Scientist: The target is the exodeoxyribonuclease 7 small subunit from Eubacteriales: MNKKLTFEQADAKLDEVVAKLENSQLPLKESVDCYTEACELLAFCMQELSESKGKIEDINTKLNNICNTDGDE

The starting binder is an antibody Fv: VH: QITLKESGPTLVKPTQTLTLTCTFSGFSLSTSGVGVSWIRQPPGKALEWLASIWSDDSKGNNPSLKSRLTVTKDTSKNQVVLTMTNMDPVDTATYYCARARLFGGDTPTFRVWGQGTLVTVSS VL: DIQMTQSPSSLSTSVGDRVTITCRASQGDDYLVAWYQQKPGKAPKLLIYATSLLQSGVASRFSGSGSGTDFTFTISSLQPEDVATYFCQQGDKYTATFGQGTKLEIK

The predicted pose of the binder on its target:
Amino acid sequence: MNKKLTFEQADAKLDEVVAKLENSQLPLKESVDCYTEACELLAFCMQELSESKGKIEDINTKLNNICNTDGDE
Amino acid sequence: QITLKESGPTLVKPTQTLTLTCTFSGFSLSTSGVGVSWIRQPPGKALEWLASIWSDDSKGNNPSLKSRLTVTKDTSKNQVVLTMTNMDPVDTATYYCARARLFGGDTPTFRVWGQGTLVTVSS
Amino acid sequence: DIQMTQSPSSLSTSVGDRVTITCRASQGDDYLVAWYQQKPGKAPKLLIYATSLLQSGVASRFSGSGSGTDFTFTISSLQPEDVATYFCQQGDKYTATFGQGTKLEIK
């Protein structure tokens, strides 16, 4: 199955990995792998939020231009 | 430190079966989303994925080579074995094994690679 | 069966230039893509995963972006050590596909 990972899916998987770290008695090397997975899922979530913020800022700018500059014409 | 090393014959005759062993250290195939994959590269050509085997025993094989490939693992020995039947001169390539991870449970990435072994198929 | 078509096949440019390499998937929507660097006689090295995330220890001049079936790999300012062949890759648990590669040289 080759589908895009969404923010919500990545966040849910991050919760699973964090729970595994908190509730499991993993060997050190497996704990490092889980921690690495958590960090990468977090980075993905942060990148998705940053892109969404940029899109929202662009939309707000366009809306402000419509509302504020229509009278100048 | 994670390492992988490919071992096996470097010269194989046409129609013979190739068996390559990947011996790795620094990680375990017991971690969810971890696997070992085989990728080859003919001299001067593109990378071609061959097969993957994952910690949960699921497997993938390149569909263009499907009936020729078998991948198995021995988690206690930190080894993965690739078998490829009916070798032909066009199969001459450098064969790599790599530690694979499934990002988000679905997307493979090949994070650490062995040095590769050149296998020549020639009469 | 997903094909990855990489463009250009080769590229020759100057130190300091911006380099852009593209990769197109034959089907799918918003797949995650990885980018690898391979120097002659060496194994490939992962640079970018999940389309845009930088692998640990990789220089910040490397970046990736894209969505749908179209993906871009960028070197913001080419350095002499970036002479290599670059490959894109996508897949799932049961299959993987590499692009055909882009050979990058310095004129």
């Amino acid at each position: 199955m080759n589908k895009k990972l969404t923010f919500e899916q990545a966040d849910a998987k991050l919760d699973e990995v964090v729970a595994k770290l908190e509730n499991s008695q993993l060997p050190l090397k497996e704990s490092v792998d889980c921690y690495t997975e958590a960090c990468e899922l977090l980075a993905f979530c942060m990148q998705e939020l940053s892109e969404s913020k940029g899109k929202i800022e662009d939309i707000n700018t366009k809306l402000n231009n419509i509302c504020n500059t229509d009278g100048d014409e | 430190q994670i390492t992988l090393k490919e071992s096996g014959p470097t010269l194989v005759k046409p129609t013979q079966t190739l068996t390559l062993t990947c011996t790795f250290s620094g990680f375990s195939l017991s971690t969810s989303g971890v696997g070992v994959s085989w990728i080859r590269q003919p001299p001067g050509k593109a990378l071609e994925w061959l097969a993957s085997i994952w910690s949960d025993d699921s497997k993938g094989n390149n569909p263009s080579l499907k009936s020729r490939l078998t991948v198995t693992k021995d988690t206690s020995k930190n080894q993965v074995v690739l078998t490829m039947t009916n070798m032909d001169p066009v199969d001459t390539a450098t064969y790599y094994c790599a530690r694979a991870r499934l990002f988000g449970g679905d997307t493979p990435t090949f994070r650490v690679w062995g040095q590769g072994t050149l296998v020549t198929v020639s009469s | 069966d997903i094909q990855m078509t990489q463009s250009p096949s080769s590229l020759s440019t100057s130190v300091g230039d911006r380099v852009t390499i593209t990769c197109r998937a034959s089907q799918g929507d918003d797949y995650l893509v990885a980018w690898y660097q391979q120097k002659p006689g060496k194994a490939p090295k992962l640079l970018i995963y999940a389309t845009s995330l930088l692998q640990s220890g990789v220089a910040s001049r490397f970046s990736g972006s894209g969505s749908g079936t179209d993906f871009t790999f960028t070197i913001s300012s080419l350095q002499p050590e970036d002479v290599a062949t670059y490959f894109c890759q996508q897949g799932d648990k049961y299959t993987a596909t590499f692009g055909q590669g882009t050979k990058l040289e310095i004129k």

Where do they meet?

Colleague: Along the target's helices and N-terminal loop. Every structure and outcome here is computed, not measured. HC and LC mark the binder's heavy and light chains, each numbered sequentially; residues without a chain label are the target's.

In CDR-H3, HC Arg99 and HC Arg111 form salt bridges with Asp33 and Glu40, respectively, while HC Phe103 rests against Leu5, Glu40, Leu41 and Phe44. The light chain covers the N-terminus and the helix around Phe44.

Scientist: Would ordering HC Thr31 to Tyr, HC Asp106 to Asn and LC Ala96 to Ser give me a better binder?

Colleague: Yes, a better one is predicted, and it becomes the parent for the next round. In CDR-H1, HC Thr31 only grazes Glu30 and Asp33, whereas the larger tyrosine lies against both. HC Asn106 in CDR-H3 brushes Asn2 and Lys3 instead of Met1, and LC 96 makes no lasting contact either way. This round alone cannot divide the credit.

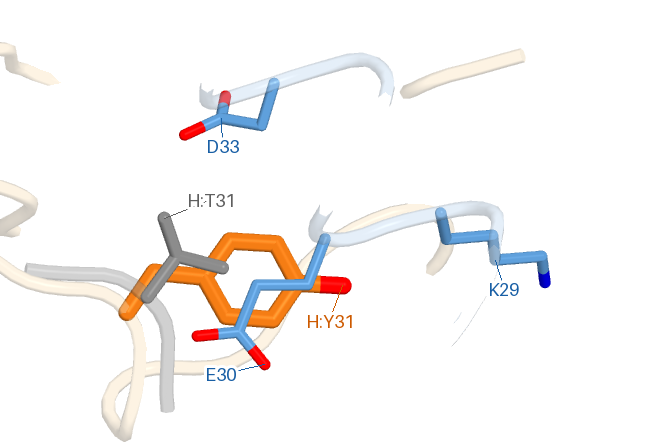
HC Thr31 to Tyr beside Lys29, Glu30 and Asp33, with the old side chain gray, the new one orange and target residues blue. Each close-up shows one of several predicted models, with close polar atoms joined by dashes; some don't hold up in repeat predictions, and the text doesn't count them.

Scientist: Does HC Phe103 to Ile with HC Gly104 to Ser disrupt association?

Colleague: Yes, predicted association is severely disrupted. The variant has no reliable placement, so I can only infer why: isoleucine may not replace the broad ring against Leu41 and Phe44, and serine may crowd the loop near Lys13.

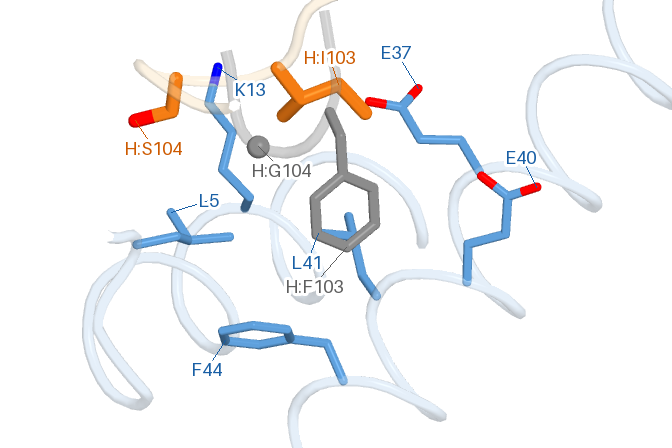
HC Phe103 to Ile and HC Gly104 to Ser, overlaid on the parent's pose near Lys13, Leu41 and Phe44.

Scientist: Suppose HC Ser30 to Arg were introduced. What would happen to binding?

Colleague: Little change is predicted, so the parent stays. This CDR-H1 serine has no stable contact in the parent, and arginine only skims Glu30. Gains elsewhere, including a hydrogen bond from HC Ser28 to Glu30, may be offset by HC Arg101 losing its salt bridge to Asp33.

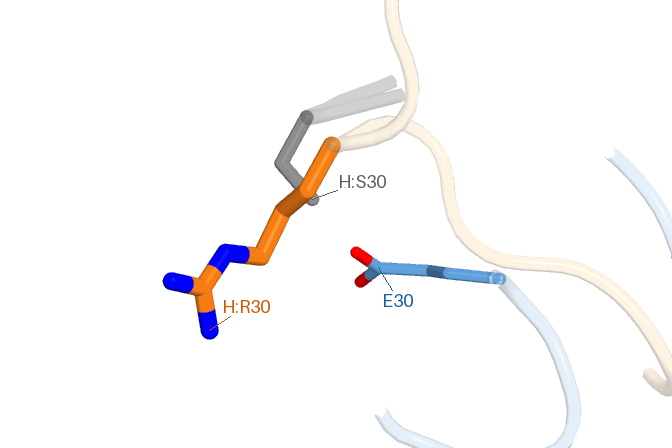
HC Ser30 to Arg beside Glu30.

Scientist: Briefly: HC Arg101 to Asn, HC Arg111 to Tyr, LC Tyr31 to Glu, and binding?

Colleague: They greatly impair it in the prediction, leaving no trustworthy bound structure. In the parent, the arginines pair with Asp33 and Glu40, and LC Tyr31 sits against Asn2. Removing positive charges and adding a negative one probably suits this acidic surface poorly.

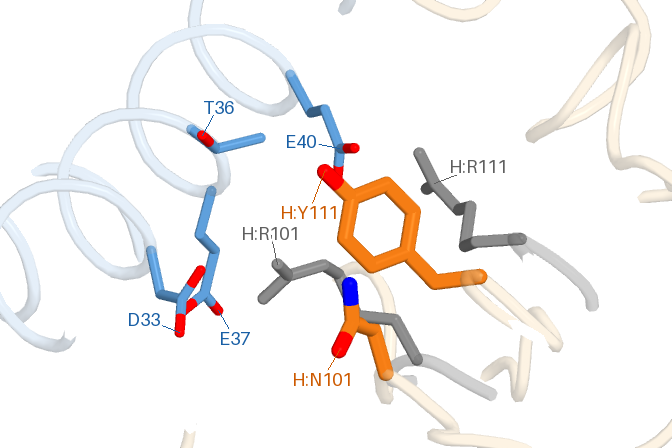
HC Arg101 to Asn and HC Arg111 to Tyr near Asp33, Thr36, Glu37 and Glu40.

Scientist: If a variant with HC Asn106 to Pro and LC Asp92 to Ala were made, would it lose grip?

Colleague: Yes, its modelled grip loosens sharply, and its position is uncertain. Both sites face the target's N-terminus, with LC Asp92 of CDR-L3 against Met1 and Asn2. Alanine may give up that contact, while proline may distort CDR-H3 beside Lys3.

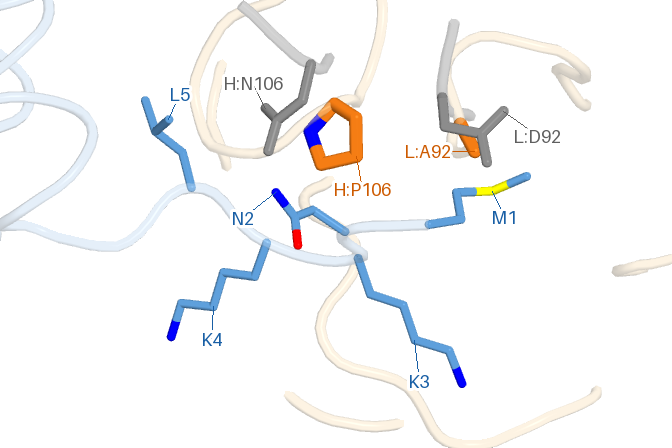
HC Asn106 to Pro and LC Asp92 to Ala beside Met1 through Leu5.

Scientist: Would ordering HC Gly104 to Ala, LC Asp30 to Glu and LC Tyr31 to Leu improve on the parent?

Colleague: No, expect a worse binder. In CDR-L1, LC Glu30 trades packing against Lys4 for faint contact with Asn2 and Leu5, and leucine loses the tyrosine's contact with Asn2. HC Ala104, like the glycine, hardly reaches Lys13 and Leu41. Poorer coverage of the N-terminus is plausible, though the alanine could contribute.

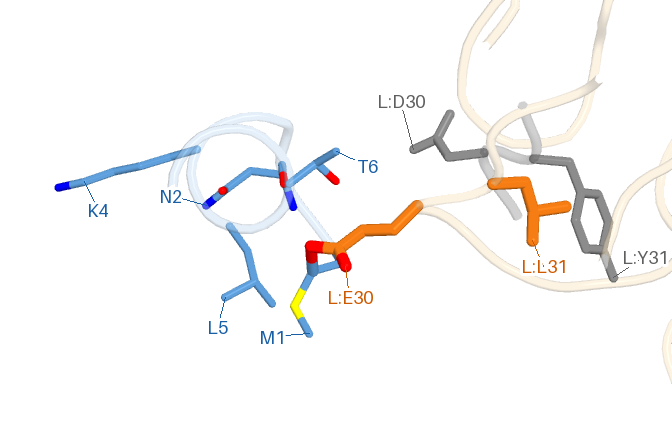
LC Asp30 to Glu and LC Tyr31 to Leu near Asn2, Lys4 and Leu5.

Scientist: Does HC Tyr31 to Asp with HC Arg111 to Lys disrupt association?

Colleague: Yes, computed association suffers badly, and no dependable complex emerges. Aspartate replaces the ring on Glu30 and Asp33 with a charge they would likely repel. Lysine stays positive but may not reproduce arginine's bridge to Glu40.

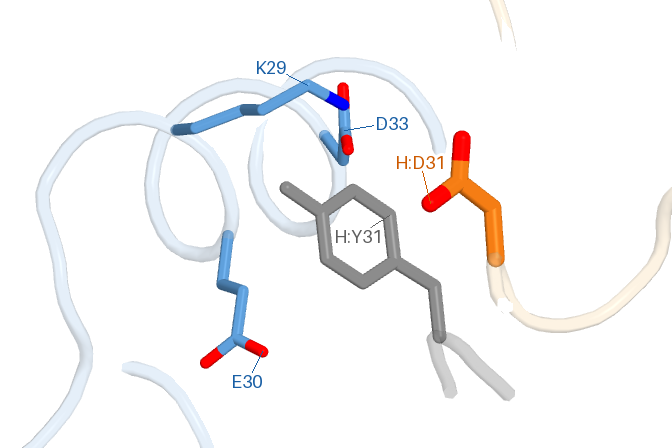
HC Tyr31 to Asp near Lys29, Glu30 and Asp33.

Scientist: Suppose HC Arg99 to Lys were introduced. What happens?

Colleague: Binding is predicted to improve, making this the new parent. Lysine keeps the Asp33 salt bridge. HC Ser30 gains a hydrogen bond to Glu30, and HC Tyr31 gains one to Glu37 plus contact with Cys34, although LC Leu32 eases off Phe44. The smaller charged group may let CDR-H1 settle closer.

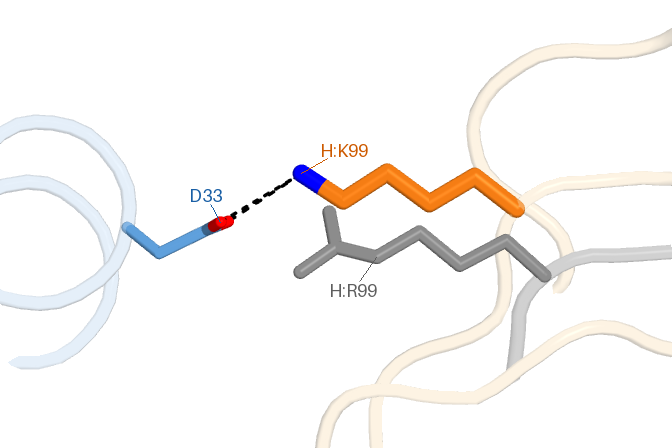
HC Arg99 to Lys beside Asp33.

Scientist: Briefly: HC Phe103 to Glu, LC Ser52 to Arg, and binding?

Colleague: Heavily impaired, by prediction, with no clear binding position. Glutamate would put a negative charge beside Glu40 and the hydrophobic residues the ring covers. That seems costly, but the CDR-L2 mutation, where serine just reaches Gln47, may matter too.

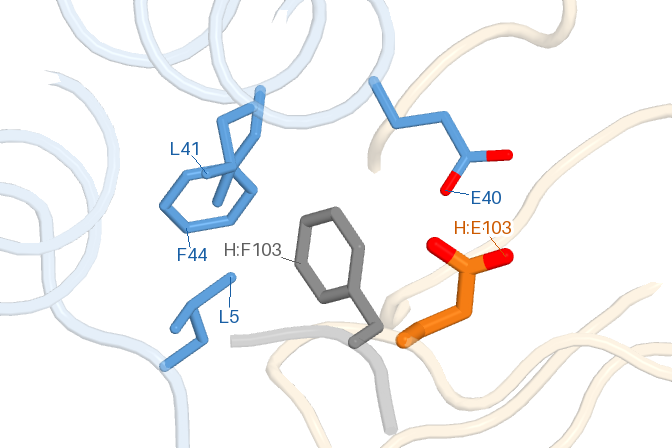
HC Phe103 to Glu among Leu5, Glu40, Leu41 and Phe44.

Scientist: With HC Phe27 to Tyr and HC Tyr31 to Ile, would the binder lose grip?

Colleague: Yes, its predicted grip loosens. Either ring at HC 27 only brushes Lys29 and Asp33. Isoleucine keeps contact with Glu30 but loses Asp33, Cys34 and, lacking a hydroxyl, the hydrogen bond to Glu37. A new salt bridge from HC Arg101 to Glu37 apparently cannot compensate.

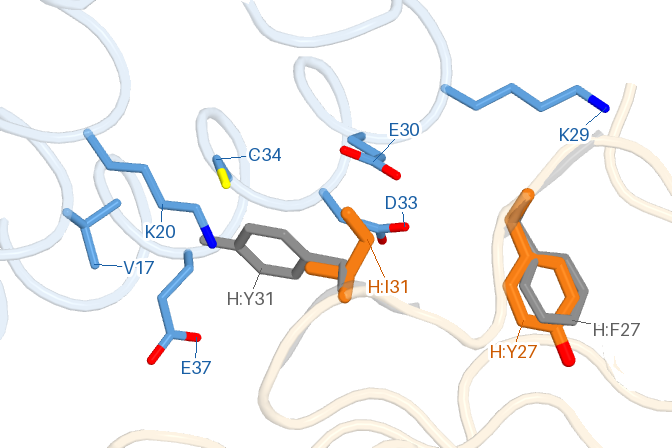
HC Tyr31 to Ile and HC Phe27 to Tyr near Lys29, Glu30, Asp33, Cys34 and Glu37.

Scientist: Would ordering HC Phe103 to Gly with LC Leu32 to Tyr give me a better binder?

Colleague: No, a far worse one is predicted, with no convincing placement. Glycine removes the side chain covering Leu41 and Phe44 altogether. LC Leu32 only grazes Asn2, Leu5 and Phe44, and the bulkier tyrosine might crowd them.

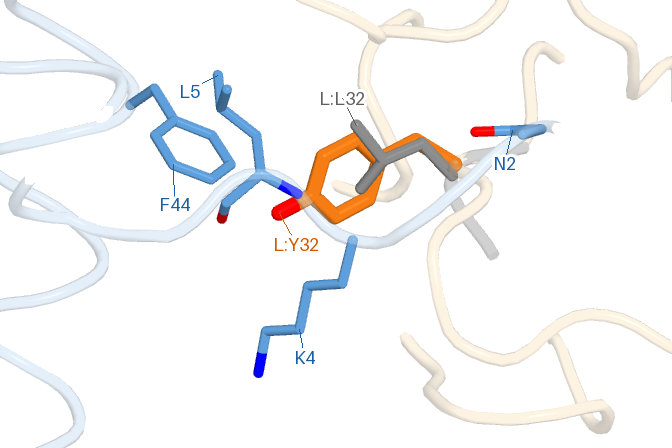
LC Leu32 to Tyr, overlaid on the parent's pose near Asn2, Lys4, Leu5 and Phe44.

Scientist: Does HC Ser30 to Arg with HC Pro108 to Ala disrupt association?

Colleague: No, predicted association is promoted, and both mutations carry forward. Arginine gives up serine's hydrogen bond to Glu30, and HC 108 has no persistent contact before or after. However, HC Arg101 and HC Asn106 gain hydrogen bonds to the backbones of Asp33 and Lys3, respectively, and HC Tyr31 settles against Glu37, while LC Asp30 loses packing against Lys4. Removing proline may relax CDR-H3, but alanine is never tried alone, and the arginine's neutral result comes from a different parent.

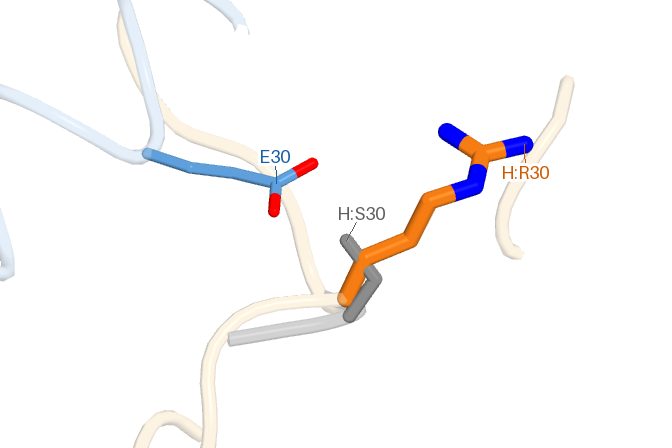
HC Ser30 to Arg next to Glu30.

Scientist: Suppose HC Tyr31 to Thr and HC Asn106 to Asp were introduced. What happens?

Colleague: Binding is expected to weaken greatly. Threonine keeps only Glu30 of the tyrosine's partners, and aspartate loses the hydrogen bond to the Lys3 backbone, perhaps because its side chain cannot donate one.

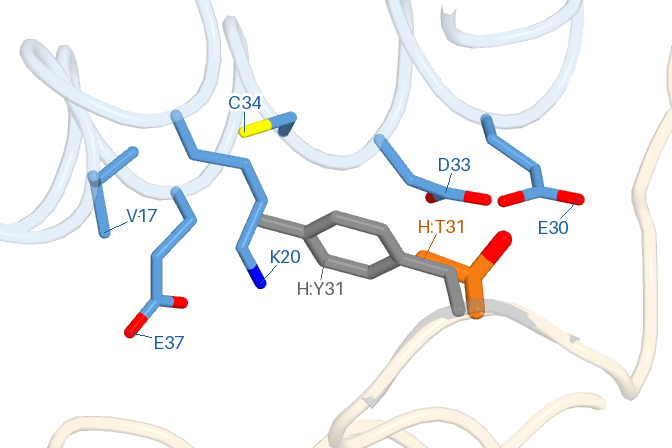
HC Tyr31 to Thr near Glu30, Asp33, Cys34 and Glu37.

Scientist: Briefly: HC Tyr31 to Thr alone, and binding?

Colleague: It impairs predicted binding, though less severely. The short side chain again misses Asp33, Cys34 and Glu37, and HC Arg101 loses its hydrogen bond to the Asp33 backbone. This isolates the tyrosine's benefit, and the previous round's larger drop suggests HC Asn106 helps too.

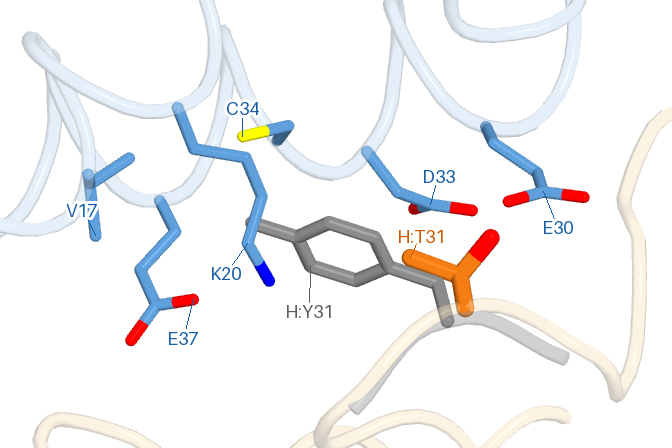
HC Tyr31 to Thr facing Glu30, Asp33, Cys34 and Glu37.

Scientist: If the HC Gly104 to Leu variant were made, would it lose grip?

Colleague: Yes, its modelled grip loosens drastically. Glycine's backbone hydrogen bond to Lys13 gives way to one with Glu40, and leucine presses against Glu40, Leu41 and Phe44. But the binder shifts, and HC Tyr31 moves toward Lys29 and Val32, losing Glu30, Cys34 and its hydrogen bond to Glu37. The parent's arrangement probably has no room for leucine.

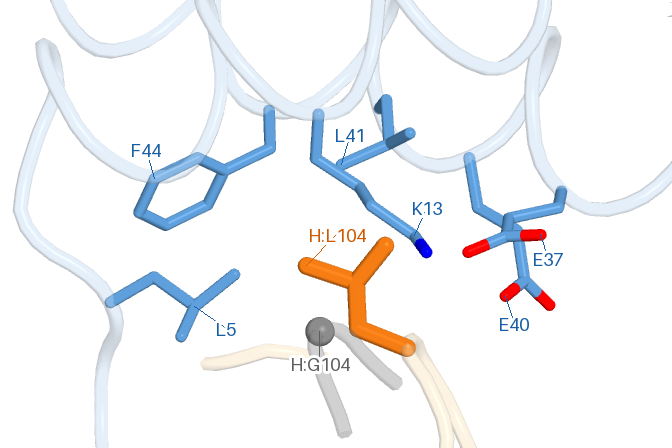
HC Gly104 to Leu near Lys13, Glu40, Leu41 and Phe44.

Scientist: Which design is best overall?

Colleague: The one combining HC Ser30 to Arg, HC Thr31 to Tyr, HC Arg99 to Lys, HC Asp106 to Asn, HC Pro108 to Ala and LC Ala96 to Ser. It is predicted to bind far better than the start, with a confidently modelled interface: VH: QITLKESGPTLVKPTQTLTLTCTFSGFSLRYSGVGVSWIRQPPGKALEWLASIWSDDSKGNNPSLKSRLTVTKDTSKNQVVLTMTNMDPVDTATYYCAKARLFGGNTATFRVWGQGTLVTVSS VL: DIQMTQSPSSLSTSVGDRVTITCRASQGDDYLVAWYQQKPGKAPKLLIYATSLLQSGVASRFSGSGSGTDFTFTISSLQPEDVATYFCQQGDKYTSTFGQGTKLEIK

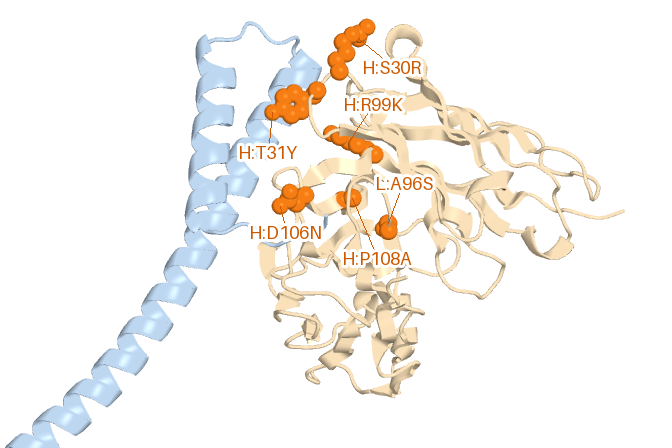
The final complex, with the target pale blue, the binder pale orange and side chains that differ from the start as orange spheres.

Scientist: What does this target want from a binder?

Colleague: Along the acidic helix, the predictions favor tyrosine at HC 31, reaching from Glu30 to Glu37, and positive partners for the acids: HC Lys99 and HC Arg101 for Asp33, HC Arg111 for Glu40. They favor an aromatic ring at HC 103 against Leu41 and Phe44, with glycine at HC 104. At the N-terminus, they favor keeping HC Asn106, LC Tyr31 and LC Asp92.

They disfavor smaller side chains at HC 31 and bulk at HC 104. Replacing HC Phe103 or adding negative charge beside the target's acids also looks costly, though that evidence comes only from combined mutations.